# Editing a nanobody against Legionellaceae phosphoglycerate mutase

Target, phosphoglycerate mutase from Legionellaceae: MTRSIFKMPRIVFIRHAESVWNVSGQVQGSLSHPCITLSEKGVASVQPMLAALPKPQVLITSPLIRCKQTAEAWFGVPFDRIQIPTKVEPAMAEIKAGTYEGLYIKDLKDDPLWRVWMKHPATFPGFPEGEDLHAFSHRILRGAGEICAAYPHPNQTVCVFTHGVVMRVLKCFLANQDISQLWAHKVDNLEQIPLSEEQILKFQHFHQPKEVDIGLR

Starting nanobody, numbered sequentially rather than by an antibody scheme: QVQLQESGGGLEQPGGSLRLSCATSGVPLSKLDPGWYRQAPGKQRELVATFINRRKINYADFVEGRFTISRDNAKNTVYLQMNGLRPEDTAVYYCHAYEYDDRTGDYTEYWGQGTQVTVSS

Predicted starting complex, target first:
């Protein structure tokens, strides 16, 4: 009974549970509002789908309400009554989809910009009023690296509730792929990316040099 | 302290129109996501229309283009223009406001006392 199945993953990223806009097929992006709640099925699925995952010693969530709601469903209490250390991490928020937020995906099948997003993300020019995909990818990888660096001890377990496109960026990085492969990675609601120690080190070593710190100015 | 006060409810004929108003105080309306909910007797409170992230507007499906939410930040007032009224629109209409901090993820919801809208059958 000393096999690795008794070990908690030290750091795990989890996509939030099903929301009512996942059900309706609407683009959520950076929107956060009580009317965009977890679905009844989403709430009910959290405990059984995370049953094999012990509660962590540290909980991190994106600032978007659906990630906090997923944590509430998992712990069975309001977010402010969760008894372990919690942190809200803005770097883990979903990509801002700008003017496309709220639109129905079924209505976008012939939309030229949506087709570039889904089929050619490496050349995607961004949604109007949205976030640049390169800048988004950088903030995700830097944020994941900072999380991995902040919790270096093997006994300090961390769960991070985040979003579908965020986790696709993480999967690309872990597979040594660029953003052209974004949609090759499937991320279901409540899907988990448990990190090995090698993968934690890989995120820790992601770092853009600080130009100011290299003495050129 | 945020306070919401509705007005403009009343009795109307099917196909008629009403304009609801909600005066806000305590925080500038420009910092809030105002909206309207309704509750018919024996039913749960349901969304009618709301601003999200101060600019995106979300309407419930049953609105079907008949209602329009708008805001006047200078007057701290949010409106619901209700056209093509039907008997099933009979309910207490509540002003709602949502305050959200995207850095911390903290939020607060505010509710008015409600105003009755009755559409004769």
């Amino acid at each position: 009974m000393t096999r690795s199945i008794f070990k908690m993953p030290r750091i795990v990223f989890i996509r939030h549970a099903e929301s009512v806009w996942n059900v309706s097929g609407q683009v959520q992006g950076s929107l956060s509002h009580p009317c965009i709640t977890l679905s009844e099925k989403g709430v009910a699925s959290v405990q059984p789908m995370l049953a094999a995952l012990p509660k962590p010693q540290v909980l991190i969530t994106s600032p978007l309400i659906r990630c906090k709601q997923t944590a509430e469903a998992w712990f069975g209490v309001p977010f402010d009554r969760i008894q372990i250390p919690t942190k809200v991490e803005p770097a883990m928020a979903e990509i801002k989809a700008g003017t496309y937020e709220g639109l129905y995906i079924k209505d976008l099948k012939d939309d030229p910009l949506w087709r570039v997003w889904m089929k050619h993300p490496a050349t995607f020019p961004g949604f109007p009023e949205g976030e640049d995909l390169h800048a988004f990818s950088h903030r995700i990888l830097r944020g994941a690296g900072e999380i991995c660096a902040a919790y270096p001890h093997p006994n300090q377990t961390v769960c991070v509730f985040t979003h579908g496109v965020v986790m696709r960026v993480l999967k690309c990085f872990l597979a040594n792929q660029d953003i052209s492969q974004l949609w090759a990675h499937k991320v279901d609601n409540l899907e988990q990316i448990p990190l090995s120690e090698e993968q934690i080190l890989k995120f820790q070593h992601f770092h853009q040099p600080k130009e100011v710190d290299i003495g050129l100015r | 302290q945020v306070q919401l006060q509705e007005s403009g409810g009343g009795l109307e004929q099917p196909g008629g129109s009403l304009r609801l108003s909600c005066a806000t105080s305590g925080v500038p309306l420009s910092k809030l996501d105002p909206g309207w909910y309704r509750q018919a007797p024996g039913k749960q409170r349901e969304l009618v229309a709301t601003f999200i992230n101060r600019r995106k507007i979300n309407y419930a499906d049953f609105v079907e283009g008949r209602f329009t939410i708008s805001r006047d930040n200078a007057k701290n007032t949010v409106y619901l223009q209700m056209n093509g009224l039907r008997p099933e629109d009979t309910a207490v209409y509540y002003c709602h406001a949502y305050e959200y901090d995207d850095r911390t993820g903290d939020y607060t919801e505010y509710w008015g006392q409600g105003t009755q809208v009755t559409v004769s059958s």

All structures and outcomes here were computed, not measured.

## Round 1: I52→P, Y98→D, R103→Y

The outcome of I52→P, Y98→D and R103→Y was a large predicted loss of binding relative to the starting design. The binder's I52, in CDR2, had rested against target L31, H33, C35 and I36. In CDR3, Y98 had covered target H33 and P34, while R103 only grazed the target. The variant could not be placed reliably, so its contacts were unknown. Proline may have distorted CDR2, or aspartate may have suited the ring surfaces poorly.

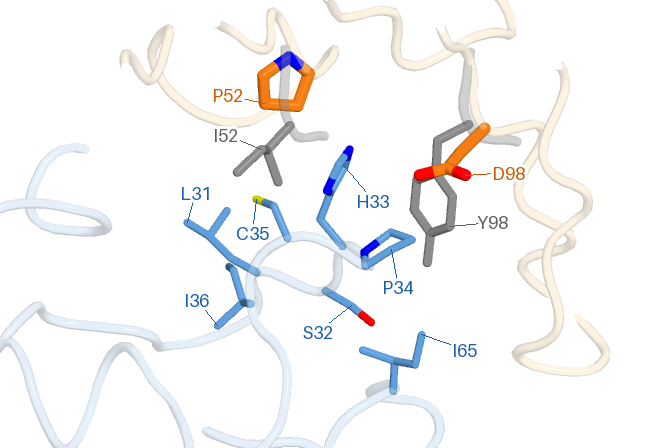
I52→P and Y98→D near target L31, H33, P34 and C35, with the variant laid onto the earlier pose (old side chains gray, new ones orange, target residues blue). Here and below, any dashes link polar atoms that lie close in one sampled model; the description keeps to bonds found in a majority of the models.

## Round 2: Y100→Q

Y100→Q in the binder's CDR3, compared with the starting design, produced equivalent predicted binding. Glutamine gave up tyrosine's packing against target S32 but kept the hydrogen bond to the backbone of target P63. The ring therefore seemed dispensable. The edit was not kept.

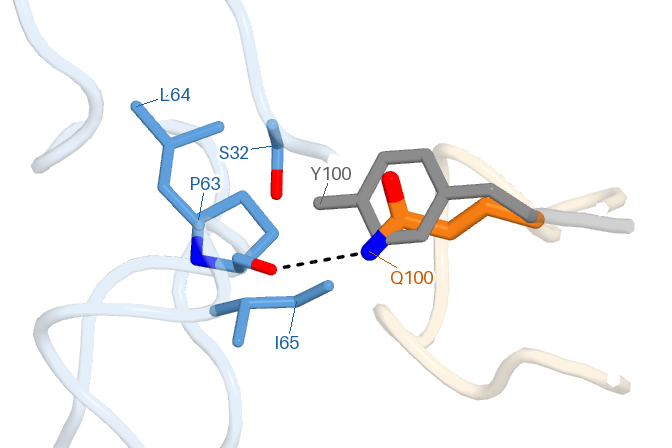
Y100→Q beside target S32, P63, L64 and I65.

## Round 3: T50→R, K56→N, Y100→T

The computed verdict on T50→R, K56→N and Y100→T was a loss in affinity. In CDR2, R50 preserved threonine's contacts with target H33, and N56 traded packing on target E101 for hydrogen bonds to the backbone of T99 and E101. However, the shorter T100 lost the bond to target P63, and the binder's I52 and framework L47 lost packing. The new polar contacts apparently did not compensate, and the starting design stayed.

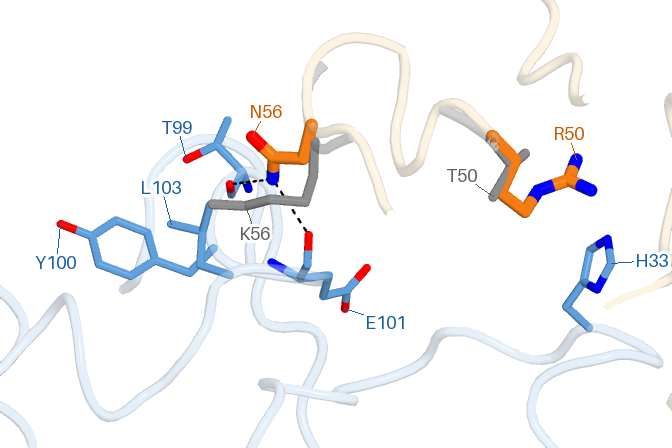
K56→N and T50→R near target H33, T99, E101 and L103, with the old binder laid onto the new pose.

## Round 4: N53→T, Y107→R

With N53→T and Y107→R, the complex was predicted to form less readily. T53, in CDR2, touched target L31 as asparagine had. In CDR3, R107 abandoned tyrosine's packing on target I65 and hydrogen-bonded to target S32 and the P63 backbone. The binder's Y100 lost its hold on those same residues, so arginine may simply have displaced a neighbor. Neither edit was kept.

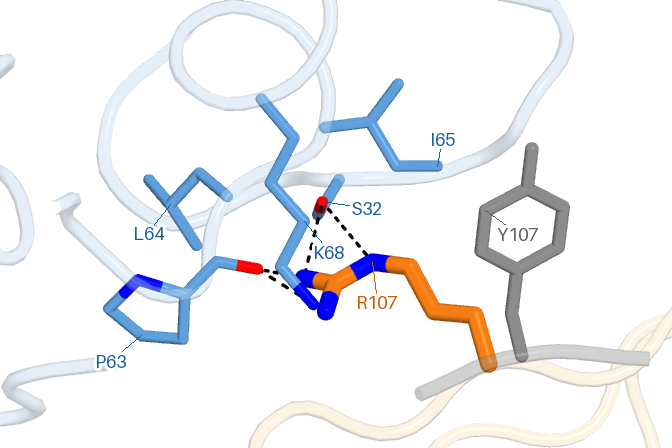
Y107→R among target S32, P63, L64 and I65.

## Round 5: Y98→V, Y100→Q, G105→L

The outcome of Y98→V, Y100→Q and G105→L, all in CDR3, was a predicted gain in binding. The binder settled into a shifted pose. V98 still covered target H33 and P34, and Q100 now hydrogen-bonded to the backbone of target S30 and S32. L105 replaced glycine's backbone bond to target K68 with packing against S30, P63 and L64, a largely nonpolar surface suited to leucine.

The binder's N53 also gained bonds to the backbone of target G98 and E101, while its T50 left H33. Y100→Q alone had been neutral, so the gain presumably required at least one of the other edits. All three were carried forward.

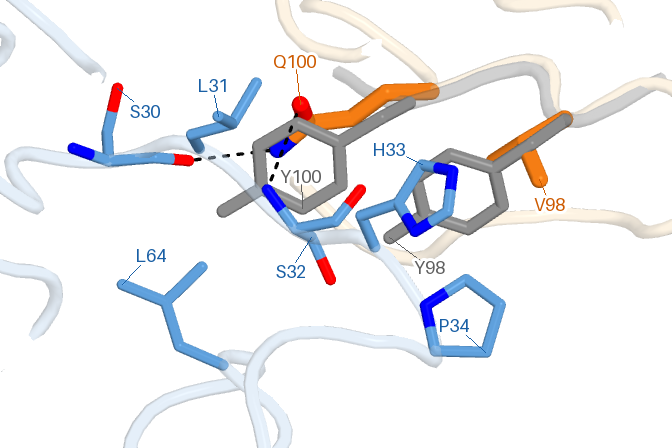
Y100→Q and Y98→V against target S30 through P34, with the old binder laid onto the new pose.

## Round 6: N53→L, Q100→Y

N53→L and Q100→Y, compared with the best design so far, produced equivalent predicted binding. L53 packed against target L31 and E101, and Y100 against target H33, but both positions lost their bonds to the target backbone. The binder's T50 also regained H33. These gains may have balanced the losses, and the round 5 design stayed.

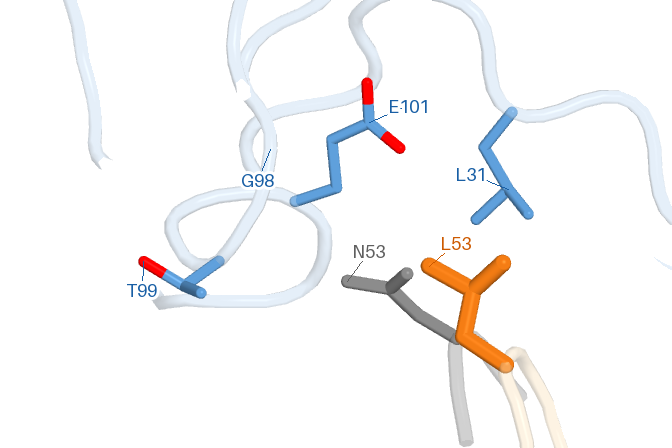
N53→L beside target L31, G98 and E101.

## Round 7: N53→G, R55→K, E109→Q

For N53→G, R55→K and E109→Q, the models indicated no real difference in affinity. Glycine removed N53's hydrogen bonds, again suggesting they were not essential. R55, in CDR2, had had no lasting contact in this pose, and lysine only brushed target T99. In CDR3, Q109 leaned on target P34 as glutamate had, a contact needing no charge. None was kept.

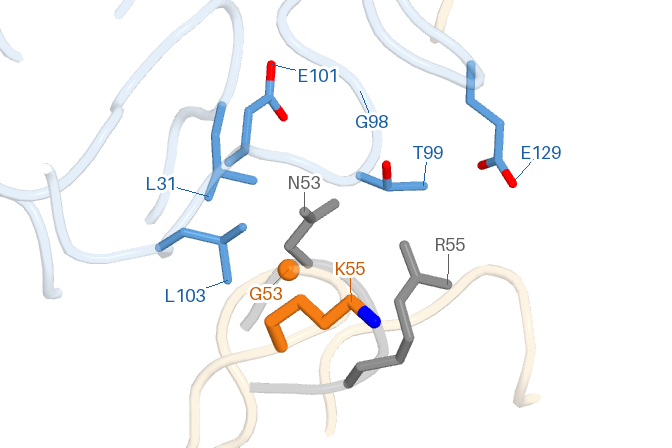
N53→G and R55→K near target L31, G98, T99 and E101.

## Round 8: I52→E

With I52→E, the complex was predicted to form far less readily. Isoleucine had nestled against target W21, L31 and H33, whereas glutamate made only glancing contacts. A carboxylate sheds water at a high cost, which this largely hydrophobic patch probably could not repay. I52 stayed.

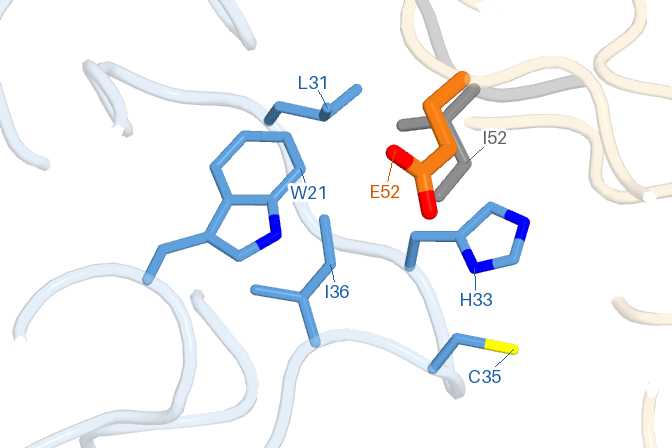
I52→E among target W21, L31, H33 and C35.

## Round 9: L105→W, E109→W

The outcome of L105→W and E109→W was a large predicted loss of binding. W105 retained leucine's partners and also reached target P90, A93 and R139, while W109 still met target P34. The longer list of contacts did not explain the loss, although the bulky rings may have strained CDR3. Both edits were discarded.

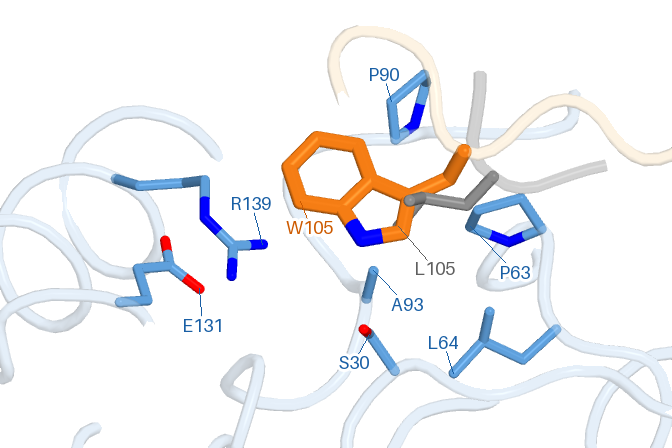
L105→W near target S30, P63, L64, P90, A93 and R139.

## Round 10: D106→E

D106→E in CDR3, compared with the best design so far, produced much tighter predicted binding. Both acids formed a salt bridge with K68 on a target helix, but glutamate also packed against target P63. The binder's neighboring Y107 gained contact with target H33. The extra methylene probably let the loop seat better while keeping the charge pair. This edit was carried forward.

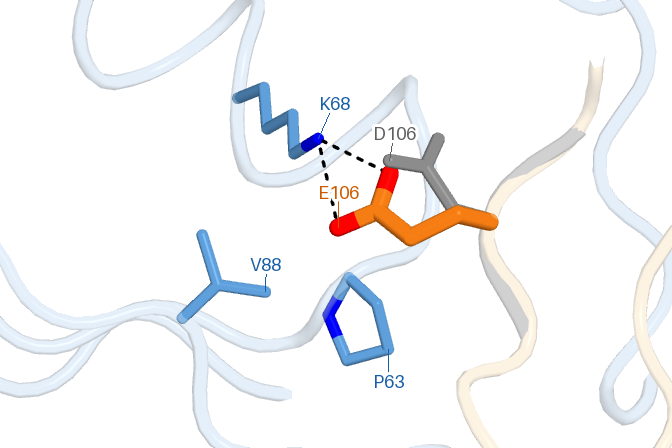
D106→E beside target P63, K68 and V88.

## Round 11: E106→D, Y107→D

The computed verdict on E106→D and Y107→D was a large loss in affinity. D106 no longer formed the salt bridge with target K68. The binder's Y107 had spanned target S32, H33, P34 and I65, but the small, charged D107 met only I65. Undoing the previous gain probably explained part of the loss, and removing the ring may have added to it. Neither edit was kept.

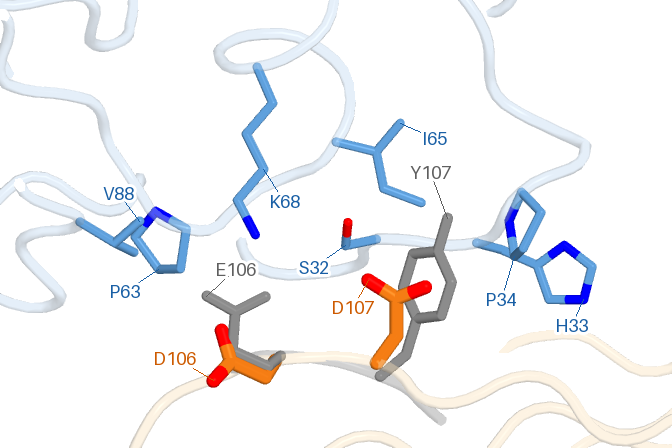
Y107→D and E106→D near target S32, H33, P34, P63, I65 and K68.

## Round 12: Y107→R

With Y107→R alone, the complex was predicted to form less readily. Arginine kept the contact with target I65 but lost S32, H33 and P34, despite a new salt bridge elsewhere between binder R55 and target E129. Together with rounds 4 and 11, this suggested that the site preferred a broad, neutral ring to either charge. Y107 stayed.

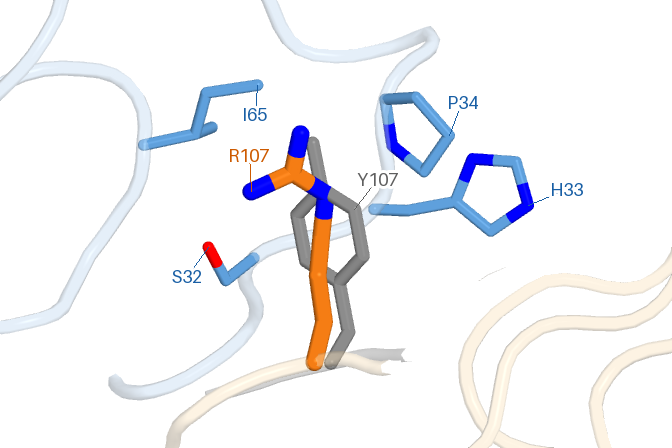
Y107→R beside target S32, H33, P34 and I65.

## Round 13: V98→E, T104→R

The outcome of V98→E and T104→R was a large predicted loss of binding. In CDR3, V98 had lain against target H33 and P34, while T104 had only skimmed target P63 and P90. No dependable pose emerged. As in round 1, an acid at position 98 was a plausible cause, though it was never tested alone. Both edits were dropped.

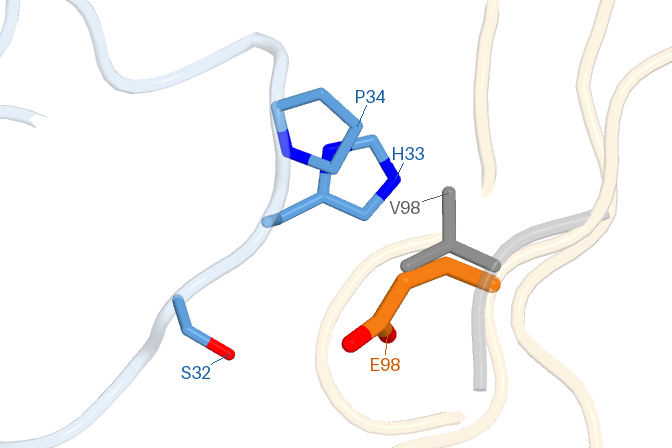
V98→E near target S32, H33 and P34.

## Round 14: Q100→Y, L105→G, E106→I

Q100→Y, L105→G and E106→I, compared with the best design so far, produced looser predicted binding. The pose shifted, with the binder's Y100 and G105 resuming their original bonds to target P63 and K68. Leucine's packing on target P63 and L64 disappeared, and I106 could not form a salt bridge. Since tyrosine at position 100 had been tolerated in round 6, the other edits seemed likelier causes. The round 10 design stayed.

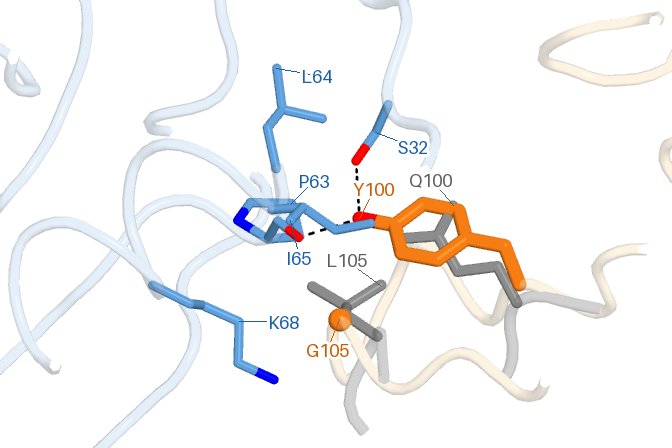
Q100→Y and L105→G near target S32, P63, L64, I65 and K68, with the old binder laid onto the new pose.

## Round 15: K56→I, N58→Q

The computed verdict on K56→I and N58→Q, both in CDR2, was a gain in affinity. K56 had only brushed the target, whereas I56 packed against target G102, where the lack of a side chain may suit a compact nonpolar partner. Q58 grazed target W21 and C35, hardly more than asparagine had done. The new packing was the more visible explanation, but neither edit was isolated. Both were kept.

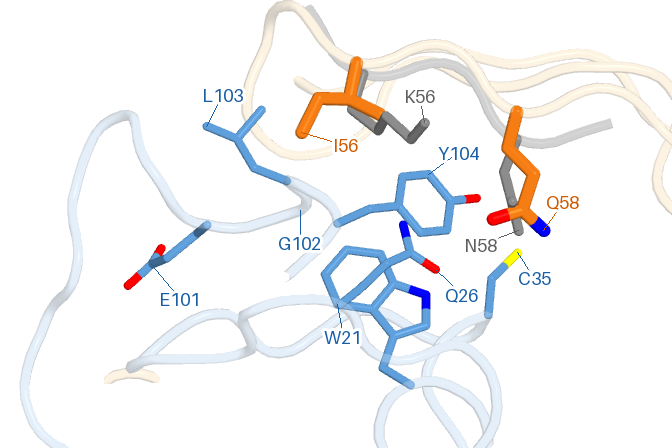
K56→I and N58→Q near target W21, C35 and G102.

## What the predictions favor

The best design overall carried K56→I, N58→Q, Y98→V, Y100→Q, G105→L and D106→E. It had a confidently modelled interface and much stronger predicted binding than the start.

Final nanobody: QVQLQESGGGLEQPGGSLRLSCATSGVPLSKLDPGWYRQAPGKQRELVATFINRRIIQYADFVEGRFTISRDNAKNTVYLQMNGLRPEDTAVYYCHAVEQDDRTLEYTEYWGQGTQVTVSS

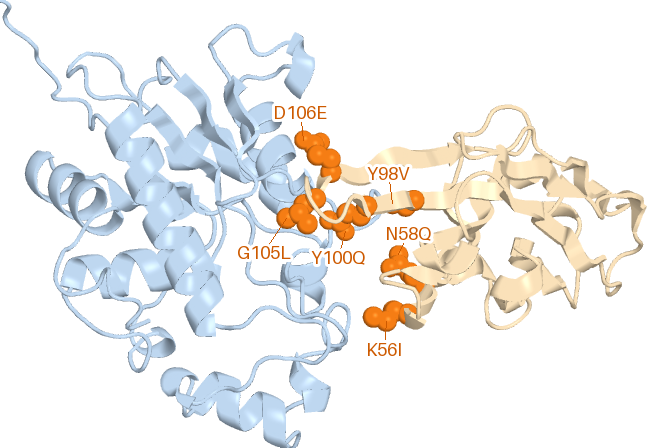
The whole final complex, with the target pale blue, the binder pale orange and side chains that differ from the start as orange spheres.

The predictions favored covering the target's S30–C35 loop with uncharged side chains: hydrophobic I52 against W21, L31 and H33, V98 against H33 and P34, and aromatic Y107 reaching across to I65. Beside these, they favored glutamate over aspartate at binder position 106, long enough to pack on target P63 while pairing with K68.

Leucine at binder position 105, against target P63 and L64, and isoleucine at 56, against target G102, also appeared useful, though each arrived with other edits. Binder position 100 accepted glutamine or tyrosine, and positions 53, 55 and 109 tolerated some change.

The clearest things to avoid were an acid at binder position 52 and arginine at 107. Combined edits also cast doubt on proline at 52, acids at 98 or 107, and tryptophans at 105 and 109. Extra contacts alone did not ensure better predicted binding.